Substitutions in a minibinder against a Hydrogenophaga VOC family protein

The starting design was a helical minibinder of 70 residues, set against strands and adjoining loops of a VOC family protein from Hydrogenophaga. All structures and binding effects described here were computed, not measured.

Target sequence: MAITKLRLAYHVHDDVAALSAFYEKALGFEYLFQDADRWLEMKVGDARFALASRAEAAEACRGPVLVFDSDDLEADADAIRRHGGEVTGQRDMGAHGRTLTARDPSGTVFQLFARPKGRHPT

Starting binder sequence: QSYAERFFENLARVPGIDEAELAEYKRRYLAISSEDDAEELARDIAERHGFGPFTQEAIARVILRQLEEQ

Co-folded model of the target and the binder:
Amino acid sequence: MAITKLRLAYHVHDDVAALSAFYEKALGFEYLFQDADRWLEMKVGDARFALASRAEAAEACRGPVLVFDSDDLEADADAIRRHGGEVTGQRDMGAHGRTLTARDPSGTVFQLFARPKGRHPT
Amino acid sequence: QSYAERFFENLARVPGIDEAELAEYKRRYLAISSEDDAEELARDIAERHGFGPFTQEAIARVILRQLEEQ
């Protein structure tokens, strides 16, 4: 099995600071870090929740994006296609890993994340 | 307000951060001389404060901007 955990969920909204205030004040989510207007990570117990602008998000969507850890992106991409899903993109984050963006058969967007396999030489 | 000033204002809001940690990050940020330095600082910050890989990448992008502007 190549999927190893649910890494985080993120909600797409262009005003991450304003929306994060709702989650912090109304629901008690813990702020961790904000990068500009593009990304804001929060903690909910052992789970991670984030807000991403449309410029930062994998693609436009109405609902949150679930991100799962994968230890074999190619195998998972093949399985997605075999079972009625669609792989719509990928992103190489260099030293920080790789992501793959997909849609399930209902059209819901989700992502897989793979850790980097090694560090760059010094 | 500069990009670096915004970054450190946001870093100062990290739960549990103390002034010594913030001062250390500022010193290392100003001393960045290579891409490897930037990636190491971003990783150290993310590991110390429990940030995920997407936040680590965001931090690295900010630090790399300092290198490009020197």

Phe7 and Leu11 of the binder's first helix, Phe51 of a loop, and Thr55 and Ile59 of its fourth helix gathered around the target's Phe33. Near the start of the fourth helix, Phe54 lay among the target's Leu8, Trp39, Val67, Met93, Thr99 and Phe113, while the binder's Glu39, Gln56 and Glu57 met the target's His96. Each trial introduced substitutions into the current lead, initially this design.

Trial 1 assessed F51I/P53T, whose predicted binding was weaker than that of the current lead. Phe51 had rested on the target's Leu32 and Phe33, and Pro53, at the head of the fourth helix, on its Arg7 and Phe113. The variant could not be placed reliably. Losing either ring may have loosened the fit, and proline is also well suited to starting a helix.

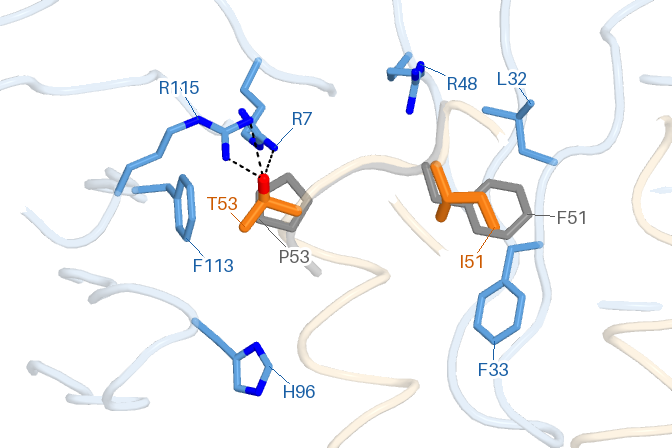
F51I and P53T near the target's Leu32, Phe33, Arg7 and Phe113, with old side chains in gray, new ones in orange and target residues in blue. Dashes in these pictures mark polar contacts in a single prediction; the discussion ignores those that don't recur across predictions.

For D36L/F54A/A60V, in trial 2, predicted affinity fell, and no dependable binding geometry emerged. Asp36 in the third helix had made no lasting contact, and Ala60 in the fourth had only grazed the target's His96. Phe54 was therefore the likeliest source of the loss, since alanine would leave its largely hydrophobic pocket almost empty.

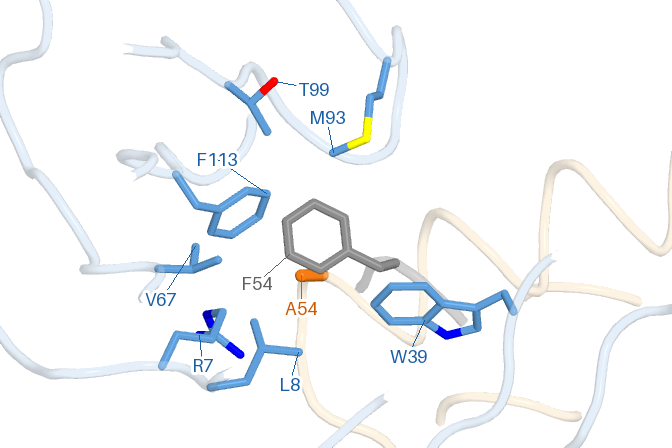
F54A, overlaid on the earlier design's pose, among the target's Leu8, Trp39, Val67, Met93 and Phe113.

Trial 3 introduced F7Y/E39S/I59P, and computed affinity diminished. Phe7 and Ile59 had both leaned on the target's Phe33, and Glu39 in the third helix had touched its Ala95 and hydrogen-bonded to its His96. The new contacts were uncertain. Serine may have been too short for that bond, and proline within the fourth helix would be expected to disrupt the backbone.

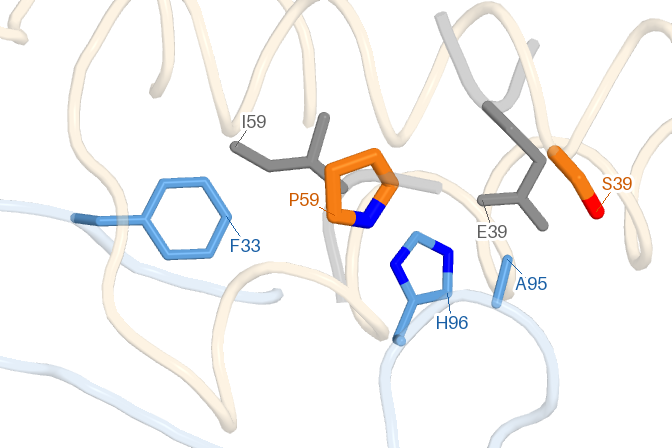
E39S and I59P with the target's Phe33, Ala95 and His96.

The F54V/E57K variant of trial 4 was predicted to engage the target less strongly than the current lead, and its position on the target was unresolved. Valine would fill only part of the Phe54 pocket. Glu57, in the same helix, had formed a salt bridge with the target's Arg91 and lain against its Met93 and His96, so lysine could have turned attraction into repulsion.

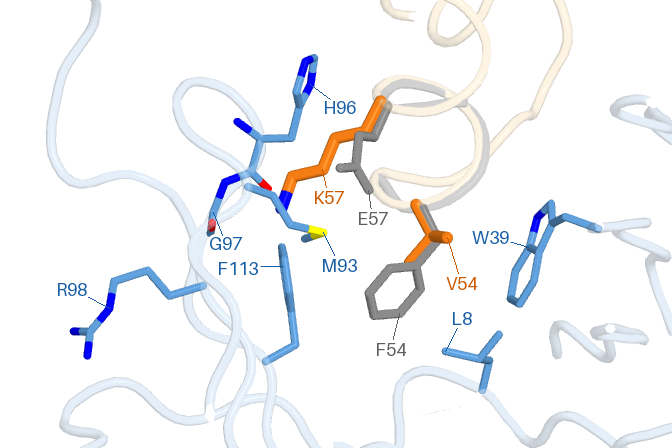
F54V and E57K, overlaid on the earlier design's pose, near the target's Trp39, Met93, His96 and Phe113.

In F7Y/R43Q, trial 5, modelled recognition of the target was poorer, again without a trustworthy placement. Arg43 in the third helix had lacked a stable partner, so suspicion fell on Tyr7, whose hydroxyl might sit badly beside the target's Phe33. F7Y had now appeared in two weaker variants, though never alone.

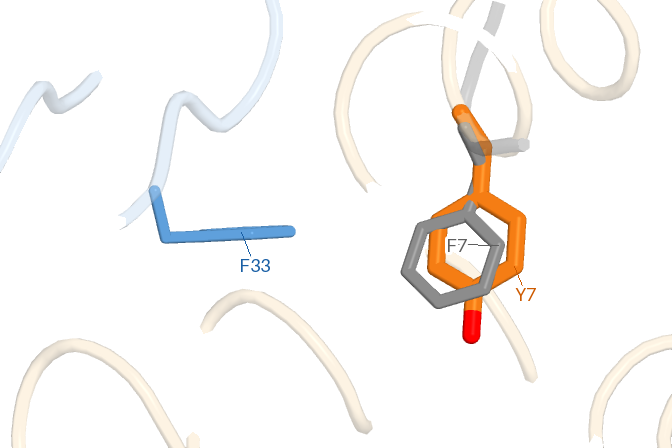
F7Y beside the target's Phe33.

Trial 6 set E57A/A58L against the current lead, and its predicted binding was inferior. No reliable complex was obtained. Alanine at 57 could provide neither the salt bridge to the target's Arg91 nor much surface for its Met93 and His96. Next door, Ala58 had lain against the target's Asp35, where leucine may have been too bulky.

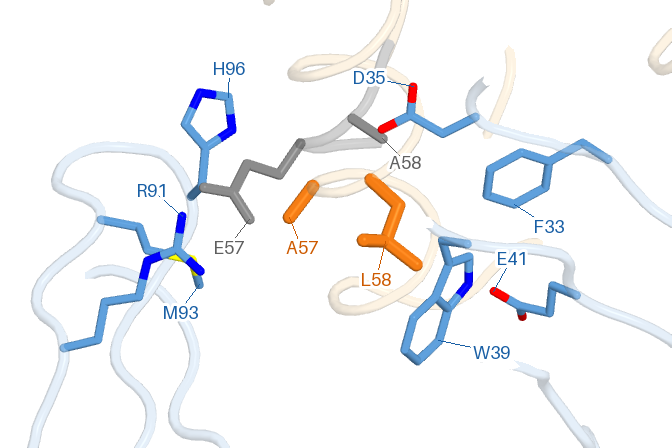
E57A and A58L near the target's Asp35, Trp39, Arg91, Met93 and His96.

Trial 7 assessed N10S/E57Y, whose predicted binding was far stronger than that of the current lead. In the first helix, Asn10 had hydrogen-bonded to the backbone of the target's Gln34. Ser10 kept that bond, added a backbone hydrogen bond with the target's Tyr31 and settled against its Phe33, suggesting that a smaller side chain allowed a closer approach.

Tyr57 gave up the salt bridge but laid its ring against the target's Arg91, Met93 and His96, all of which can pair well with an aromatic face. The binder's Glu39 also gained packing with that histidine. The two substitutions could not be credited separately, and both were carried forward.

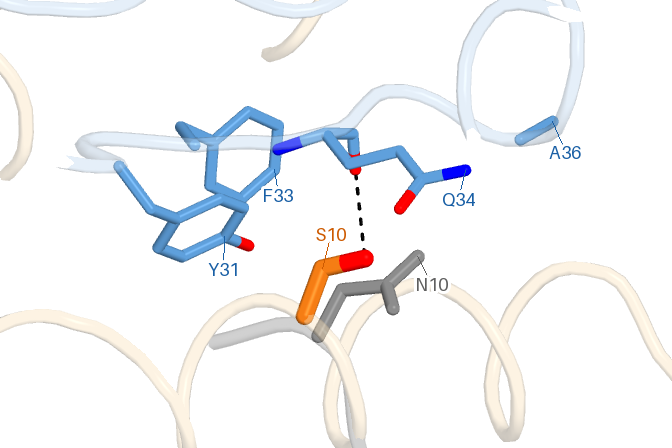
N10S with the target's Tyr31, Phe33, Gln34 and Ala36.

For L11M/G52Y/F54D, in trial 8, predicted affinity fell sharply from that of the current lead, leaving the interface undefined. Leu11 had touched the target's Phe33, and the backbone of Gly52, in the loop, had hydrogen-bonded to its Glu41. Tyrosine could have crowded that loop, while aspartate at 54 would bring a charge into the hydrophobic pocket.

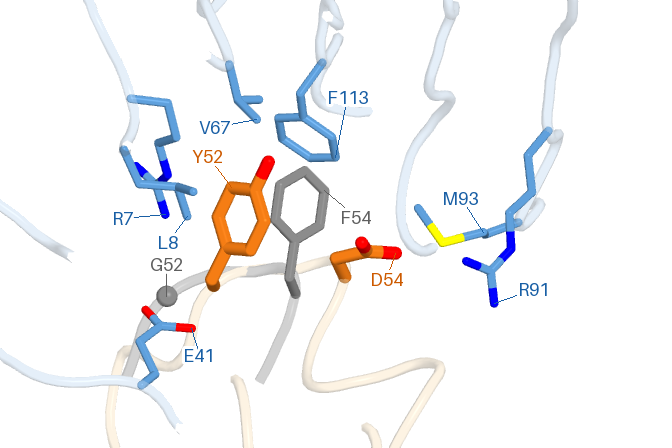
F54D and G52Y near the target's Leu8, Glu41, Val67, Met93 and Phe113.

Trial 9 introduced R6F/F54R, and computed affinity was greatly diminished, with no credible docking. Arg6 in the first helix had only brushed the target's Ala36, which again pointed to position 54. Arginine is large, but its charged tip is costly to bury, so size alone probably could not replace the phenyl ring.

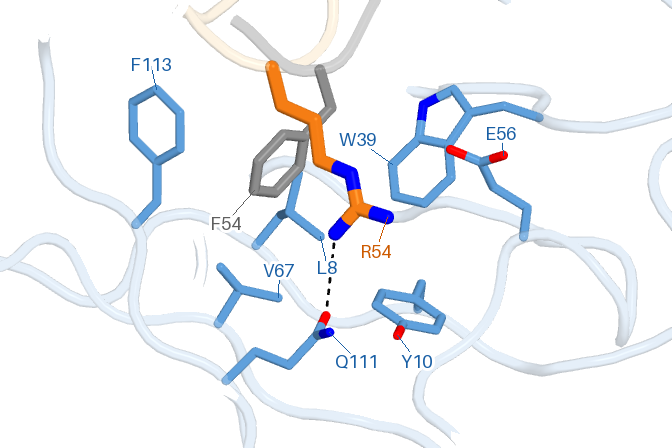
F54R among the target's Leu8, Tyr10, Trp39, Val67 and Phe113.

The D36E/Q56E/Y57W variant of trial 10 was predicted to engage the target much less strongly, and its contacts could not be established. Asp36 had scarcely reached the target's Thr122, whereas Gln56 and Tyr57 had both pressed on its His96. The added charge at 56 may have been unwelcome, or tryptophan too broad for the space tyrosine had occupied.

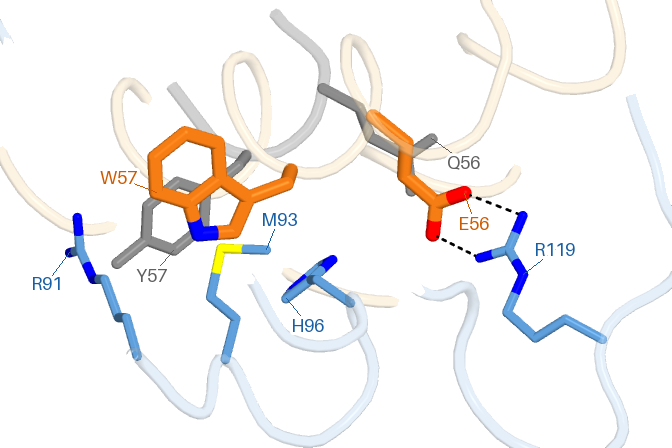
Y57W and Q56E near the target's Arg91, Met93 and His96.

In S10F/L11F/A60L, trial 11, modelled recognition was far poorer, and no settled pose was found. All three side chains grew: two in the first helix beside the target's Phe33, and one next to its His96. Crowding was a plausible cause, particularly at 10, where it could have broken the hydrogen bonds with the target's Tyr31 and Gln34.

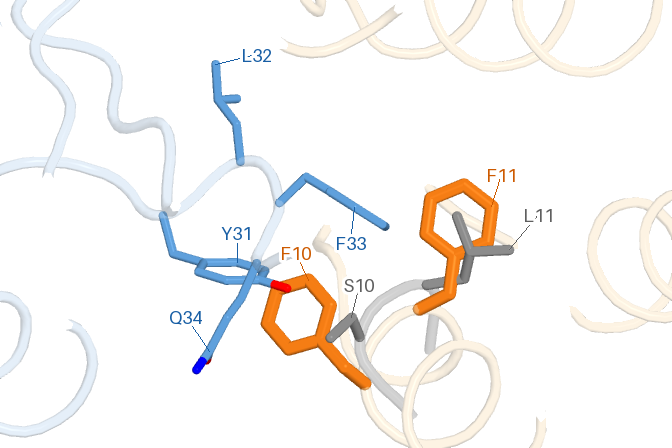
S10F and L11F, overlaid on the earlier design's pose, beside the target's Tyr31, Leu32, Phe33 and Gln34.

Trial 12 compared R6N/D36T with the current lead, and its predicted binding was inferior. The faint contacts of Arg6 with the target's Ala36 and of Asp36 with its Thr122 disappeared. The binder's Arg65 approached the target's Arg38, while its Arg43 left the target's Arg119, exchanging one like-charge pair for another. These small shifts did not clearly explain the result.

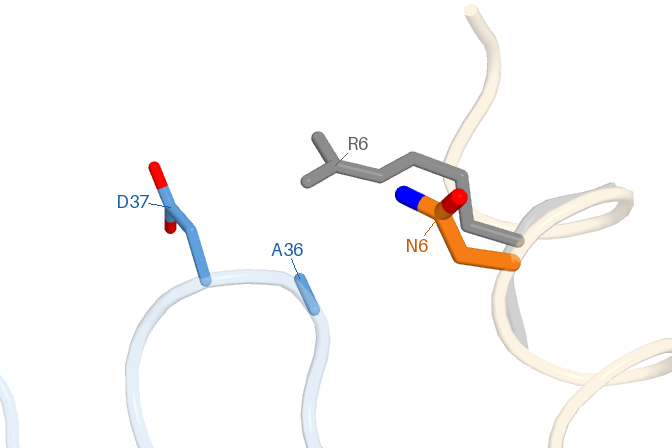
R6N near the target's Ala36 and Asp37.

Trial 13 assessed S10I/D36H/P53I, whose predicted binding was far weaker, with no convincing placement. Position 36 was peripheral, but isoleucine at 10 put a branched, nonpolar group where serine had fitted against the target's Tyr31, Phe33 and Gln34. As in trial 1, the proline that met the target's Arg7 and Phe113 was also lost. Either change could have contributed.

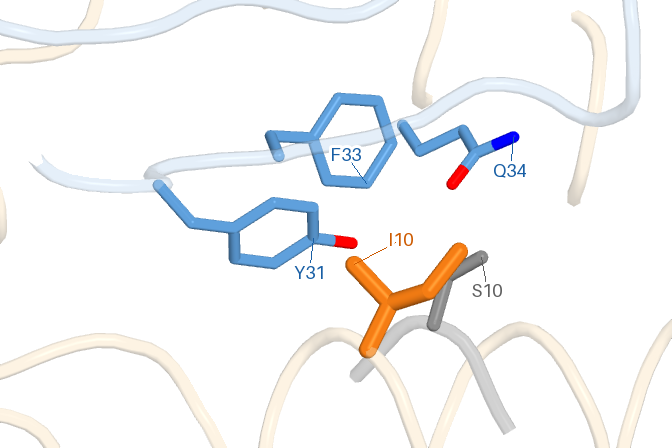
S10I with the target's Tyr31, Phe33 and Gln34.

For E39D/V62I, in trial 14, predicted affinity rose above that of the current lead. The shorter Asp39 kept the hydrogen bond and packing with the target's His96 and also contacted its Ala95. In the fourth helix, Val62 had skimmed the target's Asp35 and Arg38, and Ile62 similarly skimmed its Phe33 and Asp35.

Elsewhere, the binder's Arg43 left the target's Arg119 and hydrogen-bonded to the backbone of its Ala95, while Gln56 gained a hydrogen bond and Ala60 gained packing with the target's His96. A snugger fit around this histidine may have outweighed the contacts Phe54 lost with the target's Leu8 and Phe113. Both substitutions were kept.

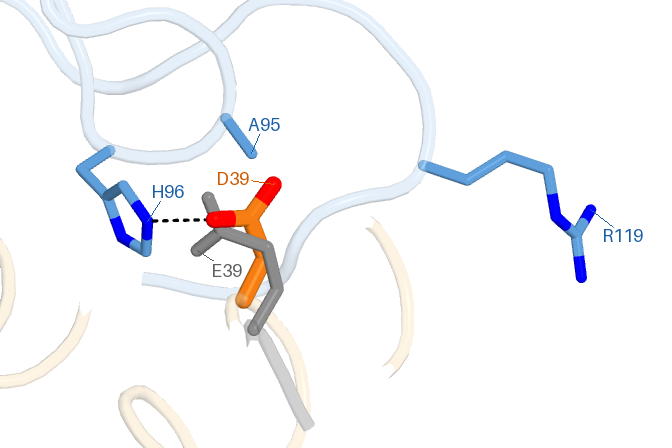
E39D with the target's Ala95, His96 and Arg119.

Trial 15 introduced K26R/R43I/G50D, and computed affinity improved over the current lead. Position 26, in the second helix, had no steady contact before or after. Ile43 traded the hydrogen bond with the target's Ala95 for nonpolar packing on its His96. In the loop, Asp50 preserved glycine's backbone hydrogen bond with the target's Arg48 and added a salt bridge to it.

Phe54 also regained the target's Leu8, and the binder's Arg61 moved clear of the target's Arg91. Better packing and charge pairing were both plausible explanations, and all three substitutions entered the current lead.

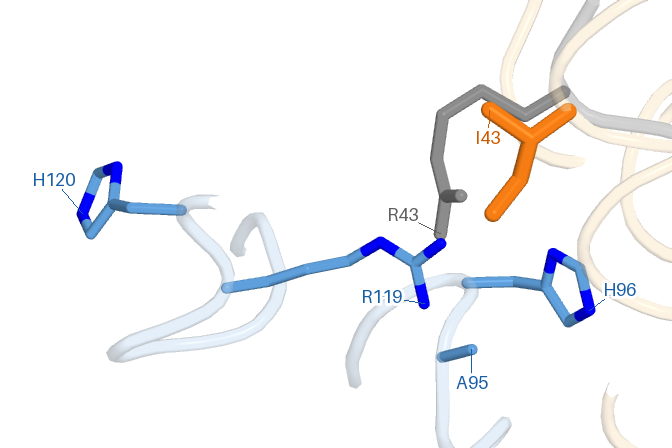
R43I near the target's Ala95, His96, Arg119 and His120.

The A58I/E68L variant of trial 16 was predicted to engage the target less strongly than the current lead. Position 68, late in the fourth helix, made no lasting contact in either form. Ile58 still touched the target's Asp35 and also reached its Trp39, while Phe54 shifted from the target's Leu8 toward its Tyr10. The extra bulk may have nudged the helix out of position, consistent with the result for leucine in trial 6.

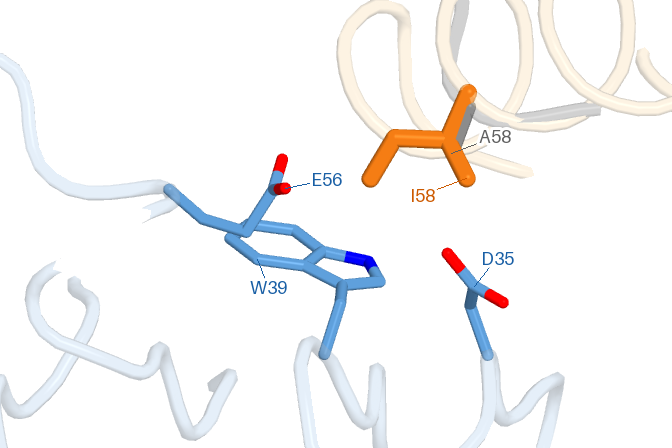
A58I with the target's Asp35, Trp39 and Glu56.

The best design overall was thus that of trial 15, carrying N10S/K26R/E39D/R43I/G50D/E57Y/V62I. It was predicted to bind far better than the starting design, through a confidently modelled interface.

Final binder sequence: QSYAERFFESLARVPGIDEAELAEYRRRYLAISSEDDADELAIDIAERHDFGPFTQYAIARIILRQLEEQ

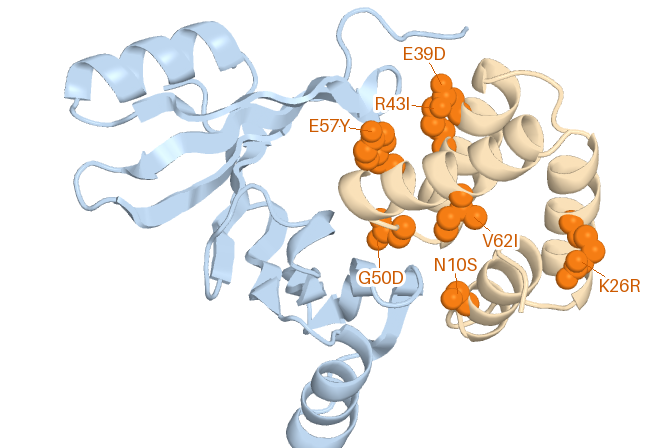
The final complex, with the target in pale blue, the binder in pale orange and the side chains that differ from the start as orange spheres.

The predictions favored a binder that filled the target's Leu8, Trp39, Val67 and Met93 pocket with phenylalanine at 54 and surrounded its Phe33 with Phe7, Leu11, Phe51 and Ile59. They favored a small polar residue at 10, and an enclosure for the target's His96 built from Asp39, Ile43, Gln56, Tyr57 and Ala60. Polar contacts completed the fit, with Asp50 pairing with the target's Arg48, the Gly52 backbone with its Glu41, and Thr55 with its Trp39 and Glu41.

The predictions disfavored variants with small or charged residues at 54, bulkier ones at 10, 58 or 60, alanine, lysine or tryptophan at 57, tyrosine at 7, a proline at 59 or the loss of Pro53. Because every substitution was tested alongside others, these preferences remained inferences.